# Nanobody variants against a tRNA-specific adenosine deaminase

The target is tRNA-specific adenosine deaminase from Alphaproteobacteria.

Target sequence: MNDSKISQTPPNTEAHTTPMQRALVEAKAAAARGEVPVGAVITNPKGYVIAANGNRIIEYADPTAHAEILVIREATSVLQNERLVGCNLYVTLEPCPMCAGAISLARIKRLYYGAADEKAGGADHGVRLFSHPSCHHRPEVYGGIEEFACATILRDFFAVKRQS

Starting nanobody, numbered sequentially: DVQLVESGGGLVQPGGSLRLSCAASGFTFDDAVESWFRQAPGKEREFIGAIIWSDGSTYYADSEKGRFTISRDNSKNTLYLQMNSLRPEDTAVYYCAALVFYEDSPYGYEIYWGQGTLVTVSS

Structure prediction before any mutation:
């Protein structure tokens, strides 16, 4: 084993960083790149972070390069398995319909999200994909995790247009 | 129709300076996050930096920090890239991009690209 500790953890986030707080770090990094500030993390069944990323839609010139898609791809590579059984996904914003579908395909056990997306969400709002008969696998869904912090990053990003 | 048109590219000597422009139409900066990219021959497209339109905050890739400055003129709906101390490795096609929001949803946007302007840095 290359290290019993998380030596790959961001420099300033050690013993007290929750998975959602790590996702918030990724969201802030996305904002700093000019991306829509959404961050995501996947933990393995033992609770260790195995993937962390933020939106890279502009950077990759790819409209599907959402934080959720990127961490799913990273986690499947890490685990060498297209199914992430027993894994949990944390994301700062309620997944859109595309990402909700990806989460179902990946067989994620639990989805934790921060801020709701009441208009265009895919989990508890909007199309509510996991409630549809064609949705074969449903994660347990928990919204409102670190909701204020998650909503604040988005609000600050978009509030810039309100002042001009 | 949203359009982005770059201009200002050309041949420049090493150590020289050049200012690129990106004229935008069909949207206002109120609804956009604007950025610059470049692509050198045979390489992947590279992010240079972005500007947060309302407060003028900028973010730059580490590789070009200190030599390149992004700015804008809202009255002309134009984004600028000032490039100083140019080197031959800065030779590339330079693109501007805009992420234009149509809704107050985080995913109610489109990404638009300009056609690019060629910068050649050569002795």
């Amino acid at each position: 084993m290359n290290d019993s500790k998380i030596s790959q953890t961001p420099p300033n986030t050690e013993a007290h960083t929750t998975p959602m707080q790590r996702a918030l770090v990724e969201a802030k990094a996305a904002a700093a790149r000019g991306e829509v500030p959404v961050g995501a993390v996947i933990t393995n069944p033992k609770g260790y972070v195995i993937a962390a990323n933020g939106n890279r839609i502009i950077e990759y010139a790819d409209p599907t390069a959402h934080a959720e898609i990127l961490v799913i791809r990273e986690a499947t590579s890490v685990l060498q398995n297209e199914r992430l059984v027993g894994c949990n996904l944390y994301v700062t914003l309620e997944p859109c319909p595309m990402c909700a579908g990806a989460i179902s395909l990946a067989r994620i056990k639990r989805l934790y999200y921060g801020a709701a997306d009441e208009k265009a969400g895919g989990a508890d709002h909007g199309v509510r994909l996991f409630s549809h008969p064609s949705c074969h696998h449903r994660p347990e869904v928990y919204g409102g995790i670190e909701e204020f912090a998650c909503a604040t990053i988005l609000r600050d990003f978009f509030a810039v247009k309100r002042q001009s | 129709d949203v359009q982005l048109v770059e201009s200002g590219g050309g041949l420049v000597q090493p150590g020289g300076s050049l200012r690129l422009s990106c004229a935008a139409s069909g949207f206002t900066f109120d609804d956009a996050v604007e950025s610059w990219f470049r692509q050198a021959p045979g390489k992947e497209r590279e992010f240079i930096g972005a500007i947060i339109w309302s407060d003028g905050s900028t973010y730059y890739a580490d590789s070009e920090k200190g030599r390149f400055t992004i700015s804008r003129d809202n009255s002309k709906n134009t984004l600028y890239l000032q490039m100083n101390s140019l080197r031959p490795e800065d030779t590339a096609v330079y693109y501007c991009a805009a992420l234009v929001f149509y809704e107050d949803s985080p995913y109610g946007y489109e990404i638009y690209w300009g056609q690019g302007t060629l910068v050649t840095v050569s002795s």

All structures here are modelled, and every effect on binding comes from a computed interface score rather than an experiment.

## Step 1: Y109R

Y109R in CDR3 gives a large predicted loss against the starting design, which remains the reference. The binder's Tyr109 rests against target Val36, whereas the arginine variant cannot be placed reliably. A flexible, charged side chain is probably a poor substitute for a ring on this nonpolar surface.

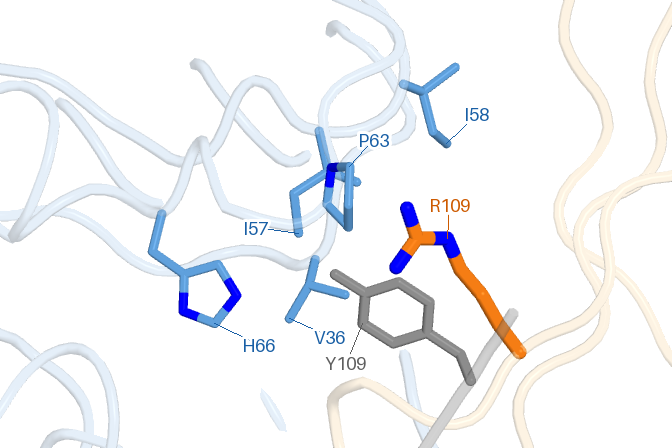
Y109R near target Val36, Ile57, Ile58 and His66, with the old side chain gray, the new one orange and target residues blue. These views use one predicted model apiece and draw its polar contacts as dashes; the text goes by what most predictions agree on, which may be fewer bonds.

## Step 2: L99M

L99M in CDR3 outperforms the reference in silico and is carried forward. Leucine contacts target Ile58, while the longer methionine also reaches Ile57, plausibly covering this hydrophobic helical patch more fully.

The binder also shifts. Its Phe37, Phe47 and Ile52 gain contact with target Ala61, Glu59 and Arg33, respectively, and its Val33 leaves target Phe157.

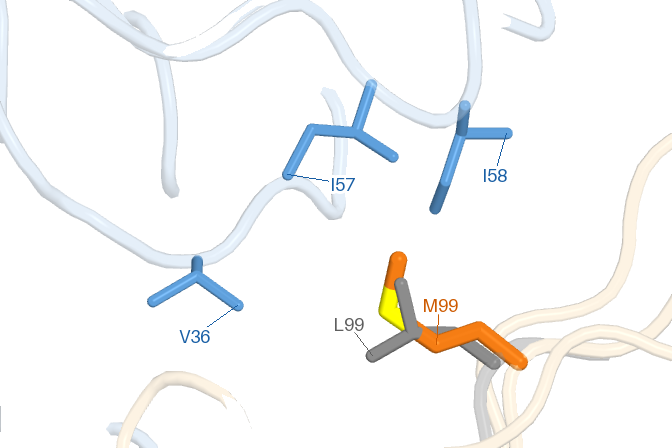
L99M beside target Val36, Ile57 and Ile58.

## Step 3: G108N

With G108N in CDR3, predicted affinity is essentially unchanged, and the mutation is not kept. Neither residue makes a lasting target contact. The pose moves, with binder Phe47 trading target Glu59 for Ala32 and Arg33, and binder Glu44 approaching the like-charged Glu59. Binder Val33 and Phe37 lose some packing, so gains and losses may cancel.

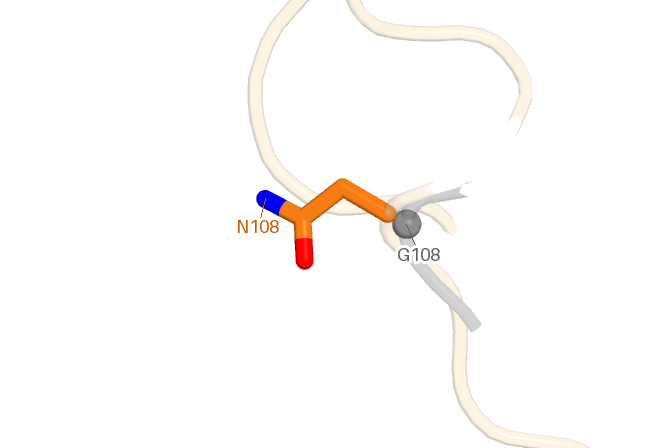
G108N, with no target residue near enough to draw.

## Step 4: E103D

E103D in CDR3 is level with the reference by the score and is set aside. Glutamate only grazes target Phe158, and the shorter aspartate keeps the charge but has no steady partner. Binder Phe37, Ile52 and Trp53 lose some packing at no evident cost. Position 103 appears peripheral.

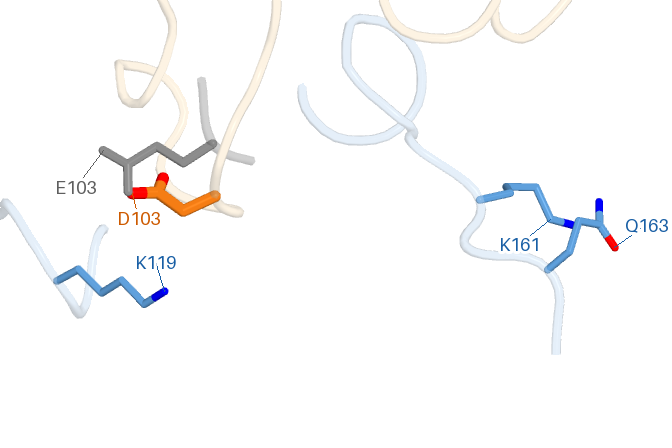
E103D with target Lys119, Lys161 and Gln163.

## Step 5: S54A+Y107A

S54A+Y107A brings a predicted gain and becomes the reference. In CDR2, alanine lies against target Val160 just as serine does. In CDR3, removing the Tyr107 ring gives up a hydrogen bond to target Asn55 and packing against Ile57 and His66.

Elsewhere, binder Pro106 gains target Val36, while binder Trp53 loses target Phe157 and Lys161. These contacts do not readily explain the gain, and neither mutation is tested alone.

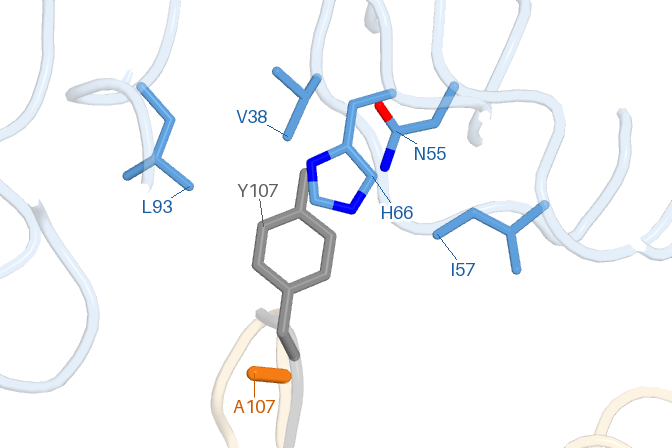
Y107A among target Asn55, Ile57, His66 and Leu93.

## Step 6: M99F+E103D+I111L

Predicted affinity is higher with M99F+E103D+I111L, and all three CDR3 mutations are carried forward. Phe99 keeps methionine's contacts with target Ile57 and Ile58, now through a rigid ring. Asp103 brushes target Phe158 and Lys161, and Leu111 lacks isoleucine's marginal contact with target Ile57.

Binder Trp53 settles against target Phe157, Val160 and Lys161, while binder Val33, Phe101 and Pro106 shed some packing. The ring at 99 may suit the isoleucine patch, but the gain belongs to the combination.

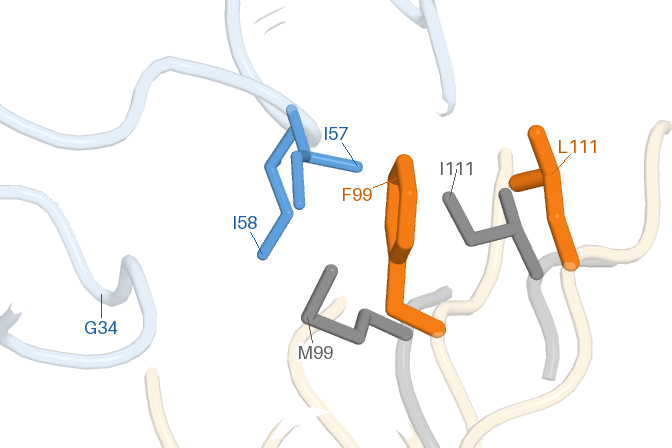
M99F and I111L near target Gly34, Ile57 and Ile58.

## Step 7: D30Y+A50Y

D30Y+A50Y is far inferior by the score and is dropped. In the reference, Asp30 in CDR1 lightly touches target Lys161, as Ala50 in CDR2 does target Arg33. The double tyrosine variant has no dependable pose. There may be too little room for a ring at 50, although position 30 could also be responsible.

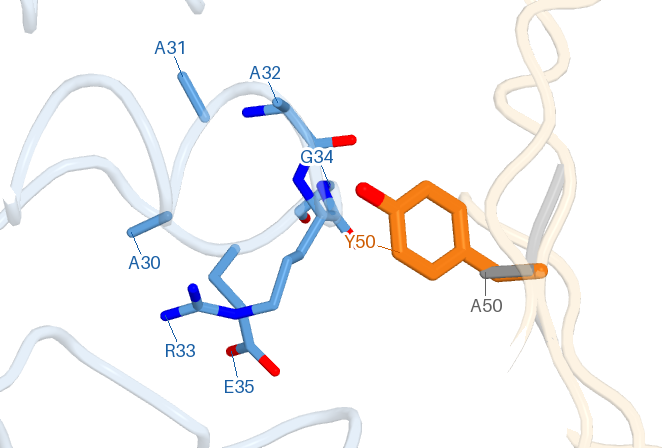
A50Y, laid onto the reference pose, beside target Ala32, Arg33, Gly34 and Glu35.

## Step 8: F99R

F99R underperforms severely in silico, so Phe99 stays. Its ring sits on target Ile57 and Ile58, and with arginine the model finds no convincing complex. Leucine, methionine and phenylalanine all pack at this position, which suggests that the patch accepts several nonpolar shapes but cannot compensate for burying a charge.

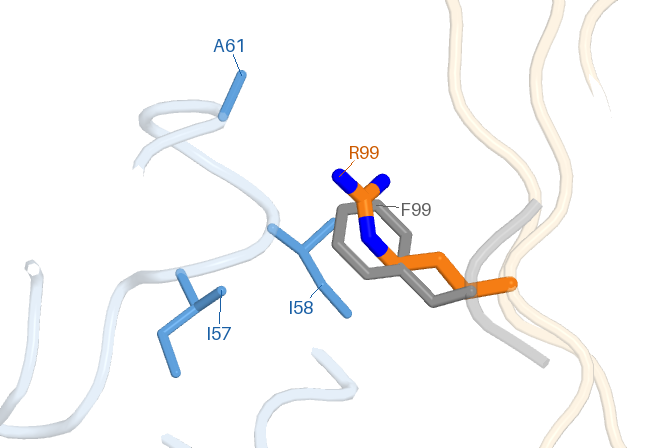
F99R with target Ile57, Ile58 and Ala61.

## Step 9: I52D+Y59R

A large predicted loss follows I52D+Y59R in CDR2, leaving the reference unchanged. Binder Ile52 normally covers target Gly34, and binder Tyr59 lies along target Arg33. The variant's placement is uncertain. Aspartate removes a nonpolar surface and arginine could repel Arg33, so either or both may be at fault.

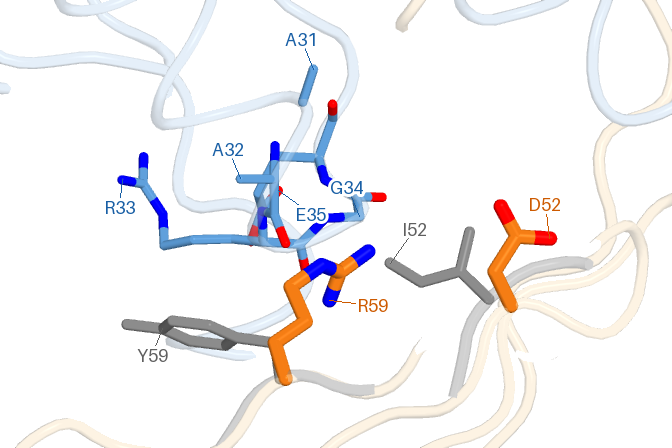
I52D and Y59R, laid onto the reference pose, near target Ala32, Arg33 and Gly34.

## Step 10: V33S

Predicted affinity is much lower with V33S in CDR1, and valine is retained. Binder Val33 contacts target Ile58. Serine instead hydrogen-bonds to the backbone of target Phe157, with the nanobody in a different pose. The new bond apparently cannot make up for the hydrophobic packing and orientation that valine supports.

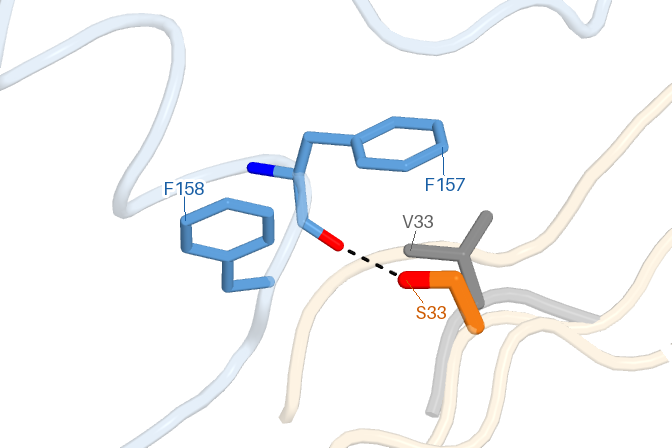
V33S near target Phe157 and Phe158, with the old binder laid onto the new pose.

## Step 11: W53S+F101R

W53S+F101R is inferior by the score and is not adopted. Trp53 in CDR2 spans target Phe157, Val160 and Lys161, none of which serine holds. Phe101 in CDR3 bridges target Val36 and Phe158, while arginine keeps only Phe158, in a changed pose. Lost aromatic surface is a likely cause, though the share of each mutation is unknown.

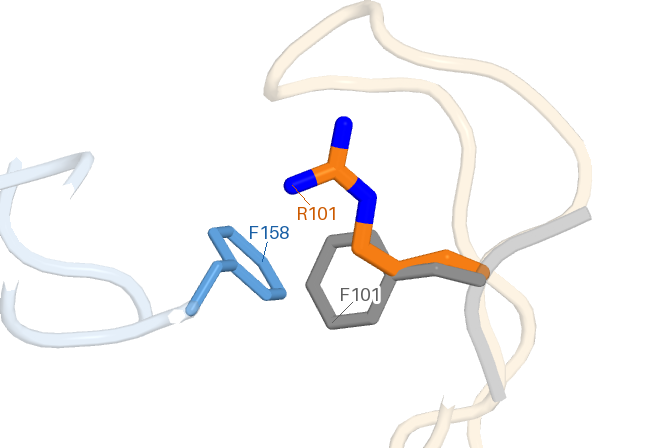
F101R beside target Phe158, with the old binder laid onto the new pose.

## Step 12: F99M+D104S

F99M+D104S in CDR3 produces a large predicted loss, and the reference stands. Met99 here retains target Ile58 but not Ile57. Asp104 packs against target Phe158 and forms salt bridges with Lys161 and Arg162, whereas serine offers only a hydrogen bond to Arg162. Contacts also rearrange around binder Phe37, Trp53 and Phe101.

Since methionine is well tolerated in step 2, the lost charge pairing is a plausible cause, but D104S is not isolated.

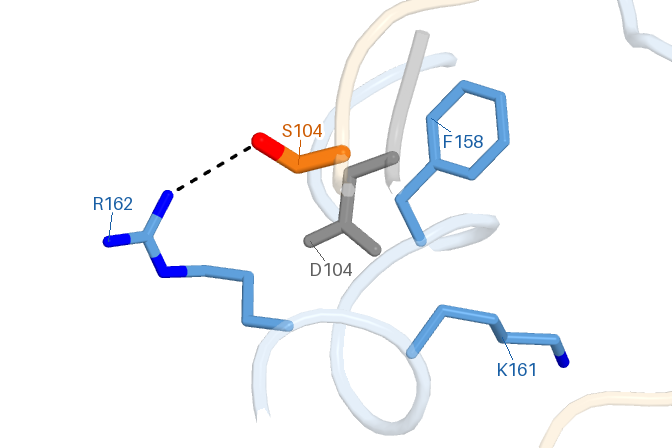
D104S with target Phe158, Lys161 and Arg162.

## Step 13: D55E+F101L

D55E+F101L underperforms the reference by a wide margin in silico and is discarded. In CDR2, position 55 swaps a faint contact with target Val160 for one with Ala159. Leu101 keeps target Phe158 but loses Val36, and the nanobody docks differently. This echoes step 11 and hints that the Phe101 ring helps set the pose, although both variants carry a second mutation.

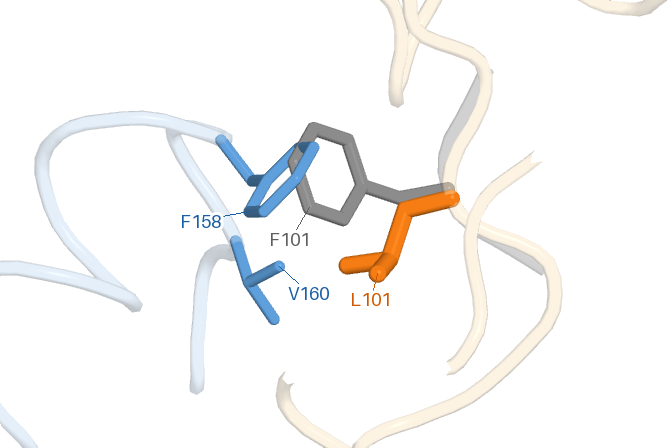
F101L near target Phe158 and Val160, with the old binder laid onto the new pose.

## Step 14: E34M

E34M in CDR1 is superior by the score and becomes the reference. Neither glutamate nor methionine contacts the target consistently. Binder Phe101 gains target Lys161, while binder Trp53 releases target Phe157, Val160 and Lys161. The contacts leave the gain unexplained, though removing a charge next to binder Val33 might help indirectly.

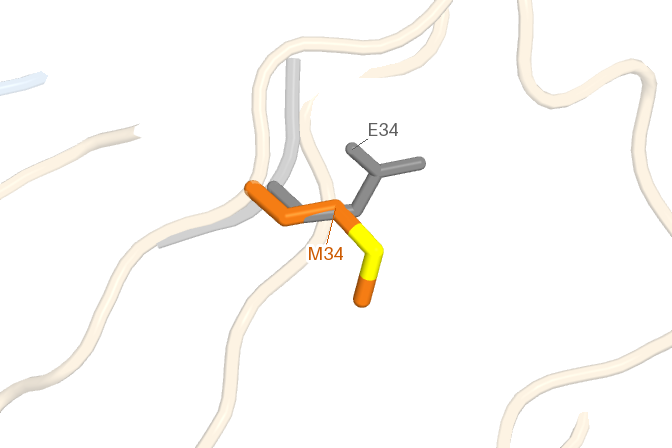
E34M, with no target residue near enough to draw.

## Step 15: F99R+G108N

With F99R+G108N in CDR3, predicted affinity is far lower, and neither mutation is kept. In the reference, Phe99 covers target Ile57 and Ile58, while Gly108 has no stable target partner. The variant yields no trustworthy pose. Given that G108N alone is neutral in step 3 and F99R alone is severely damaging in step 8, arginine is the likely cause.

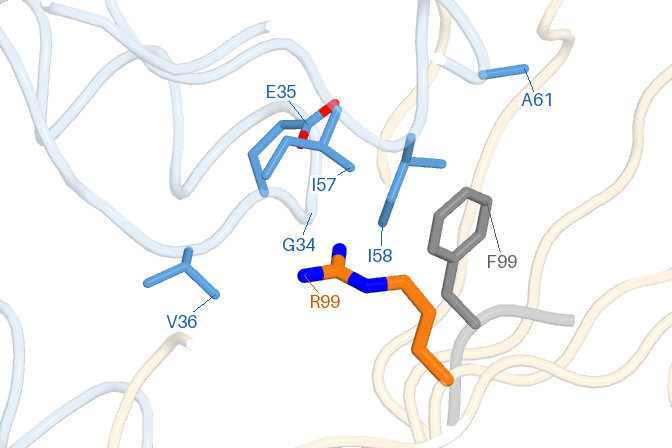
F99R among target Val36, Ile57, Ile58 and Ala61.

## The best design and what the predictions favor

The step 14 design ranks highest in the series, with a confidently modelled interface and far higher predicted affinity than the start. Relative to the start, it carries E34M+S54A+L99F+E103D+Y107A+I111L.

Final sequence: DVQLVESGGGLVQPGGSLRLSCAASGFTFDDAVMSWFRQAPGKEREFIGAIIWADGSTYYADSEKGRFTISRDNSKNTLYLQMNSLRPEDTAVYYCAAFVFYDDSPAGYELYWGQGTLVTVSS

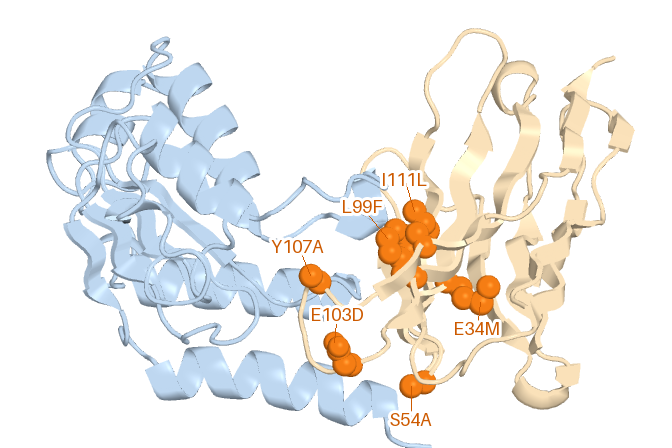
The final complex, with the target pale blue, the binder pale orange and side chains that differ from the start as orange spheres.

The predictions favor a hydrophobic center over target Val36, Ile57 and Ile58. On the binder, that means a large nonpolar residue at 99, valine rather than serine at 33, and tyrosine rather than arginine at 109. Phenylalanine appears preferred at 101, where it links target Val36 to Phe158 and Lys161.

Around this center, binder Ile52 and Tyr59 meet target Gly34 and Arg33, and binder Pro106 meets target Val36 and Leu93. Framework aromatics extend the surface, with Phe37 and Trp113 on target Ala61 and Phe47 on target Glu59. Acidic side chains seem to suit the target's C-terminal end, where binder Asp104 pairs with Arg162 and binder Asp30 hydrogen-bonds to Ser164. Methionine is favored over glutamate at binder position 34, and positions 103 and 108 tolerate the mutations tried.

The clearest things to avoid are arginine at 99 or 109 and serine at 33. On the weaker evidence of paired mutations, the predictions also disfavor added bulk at 30 and 50, new charges at 52 and 59, and loss of the ring at 101 or the acid at 104.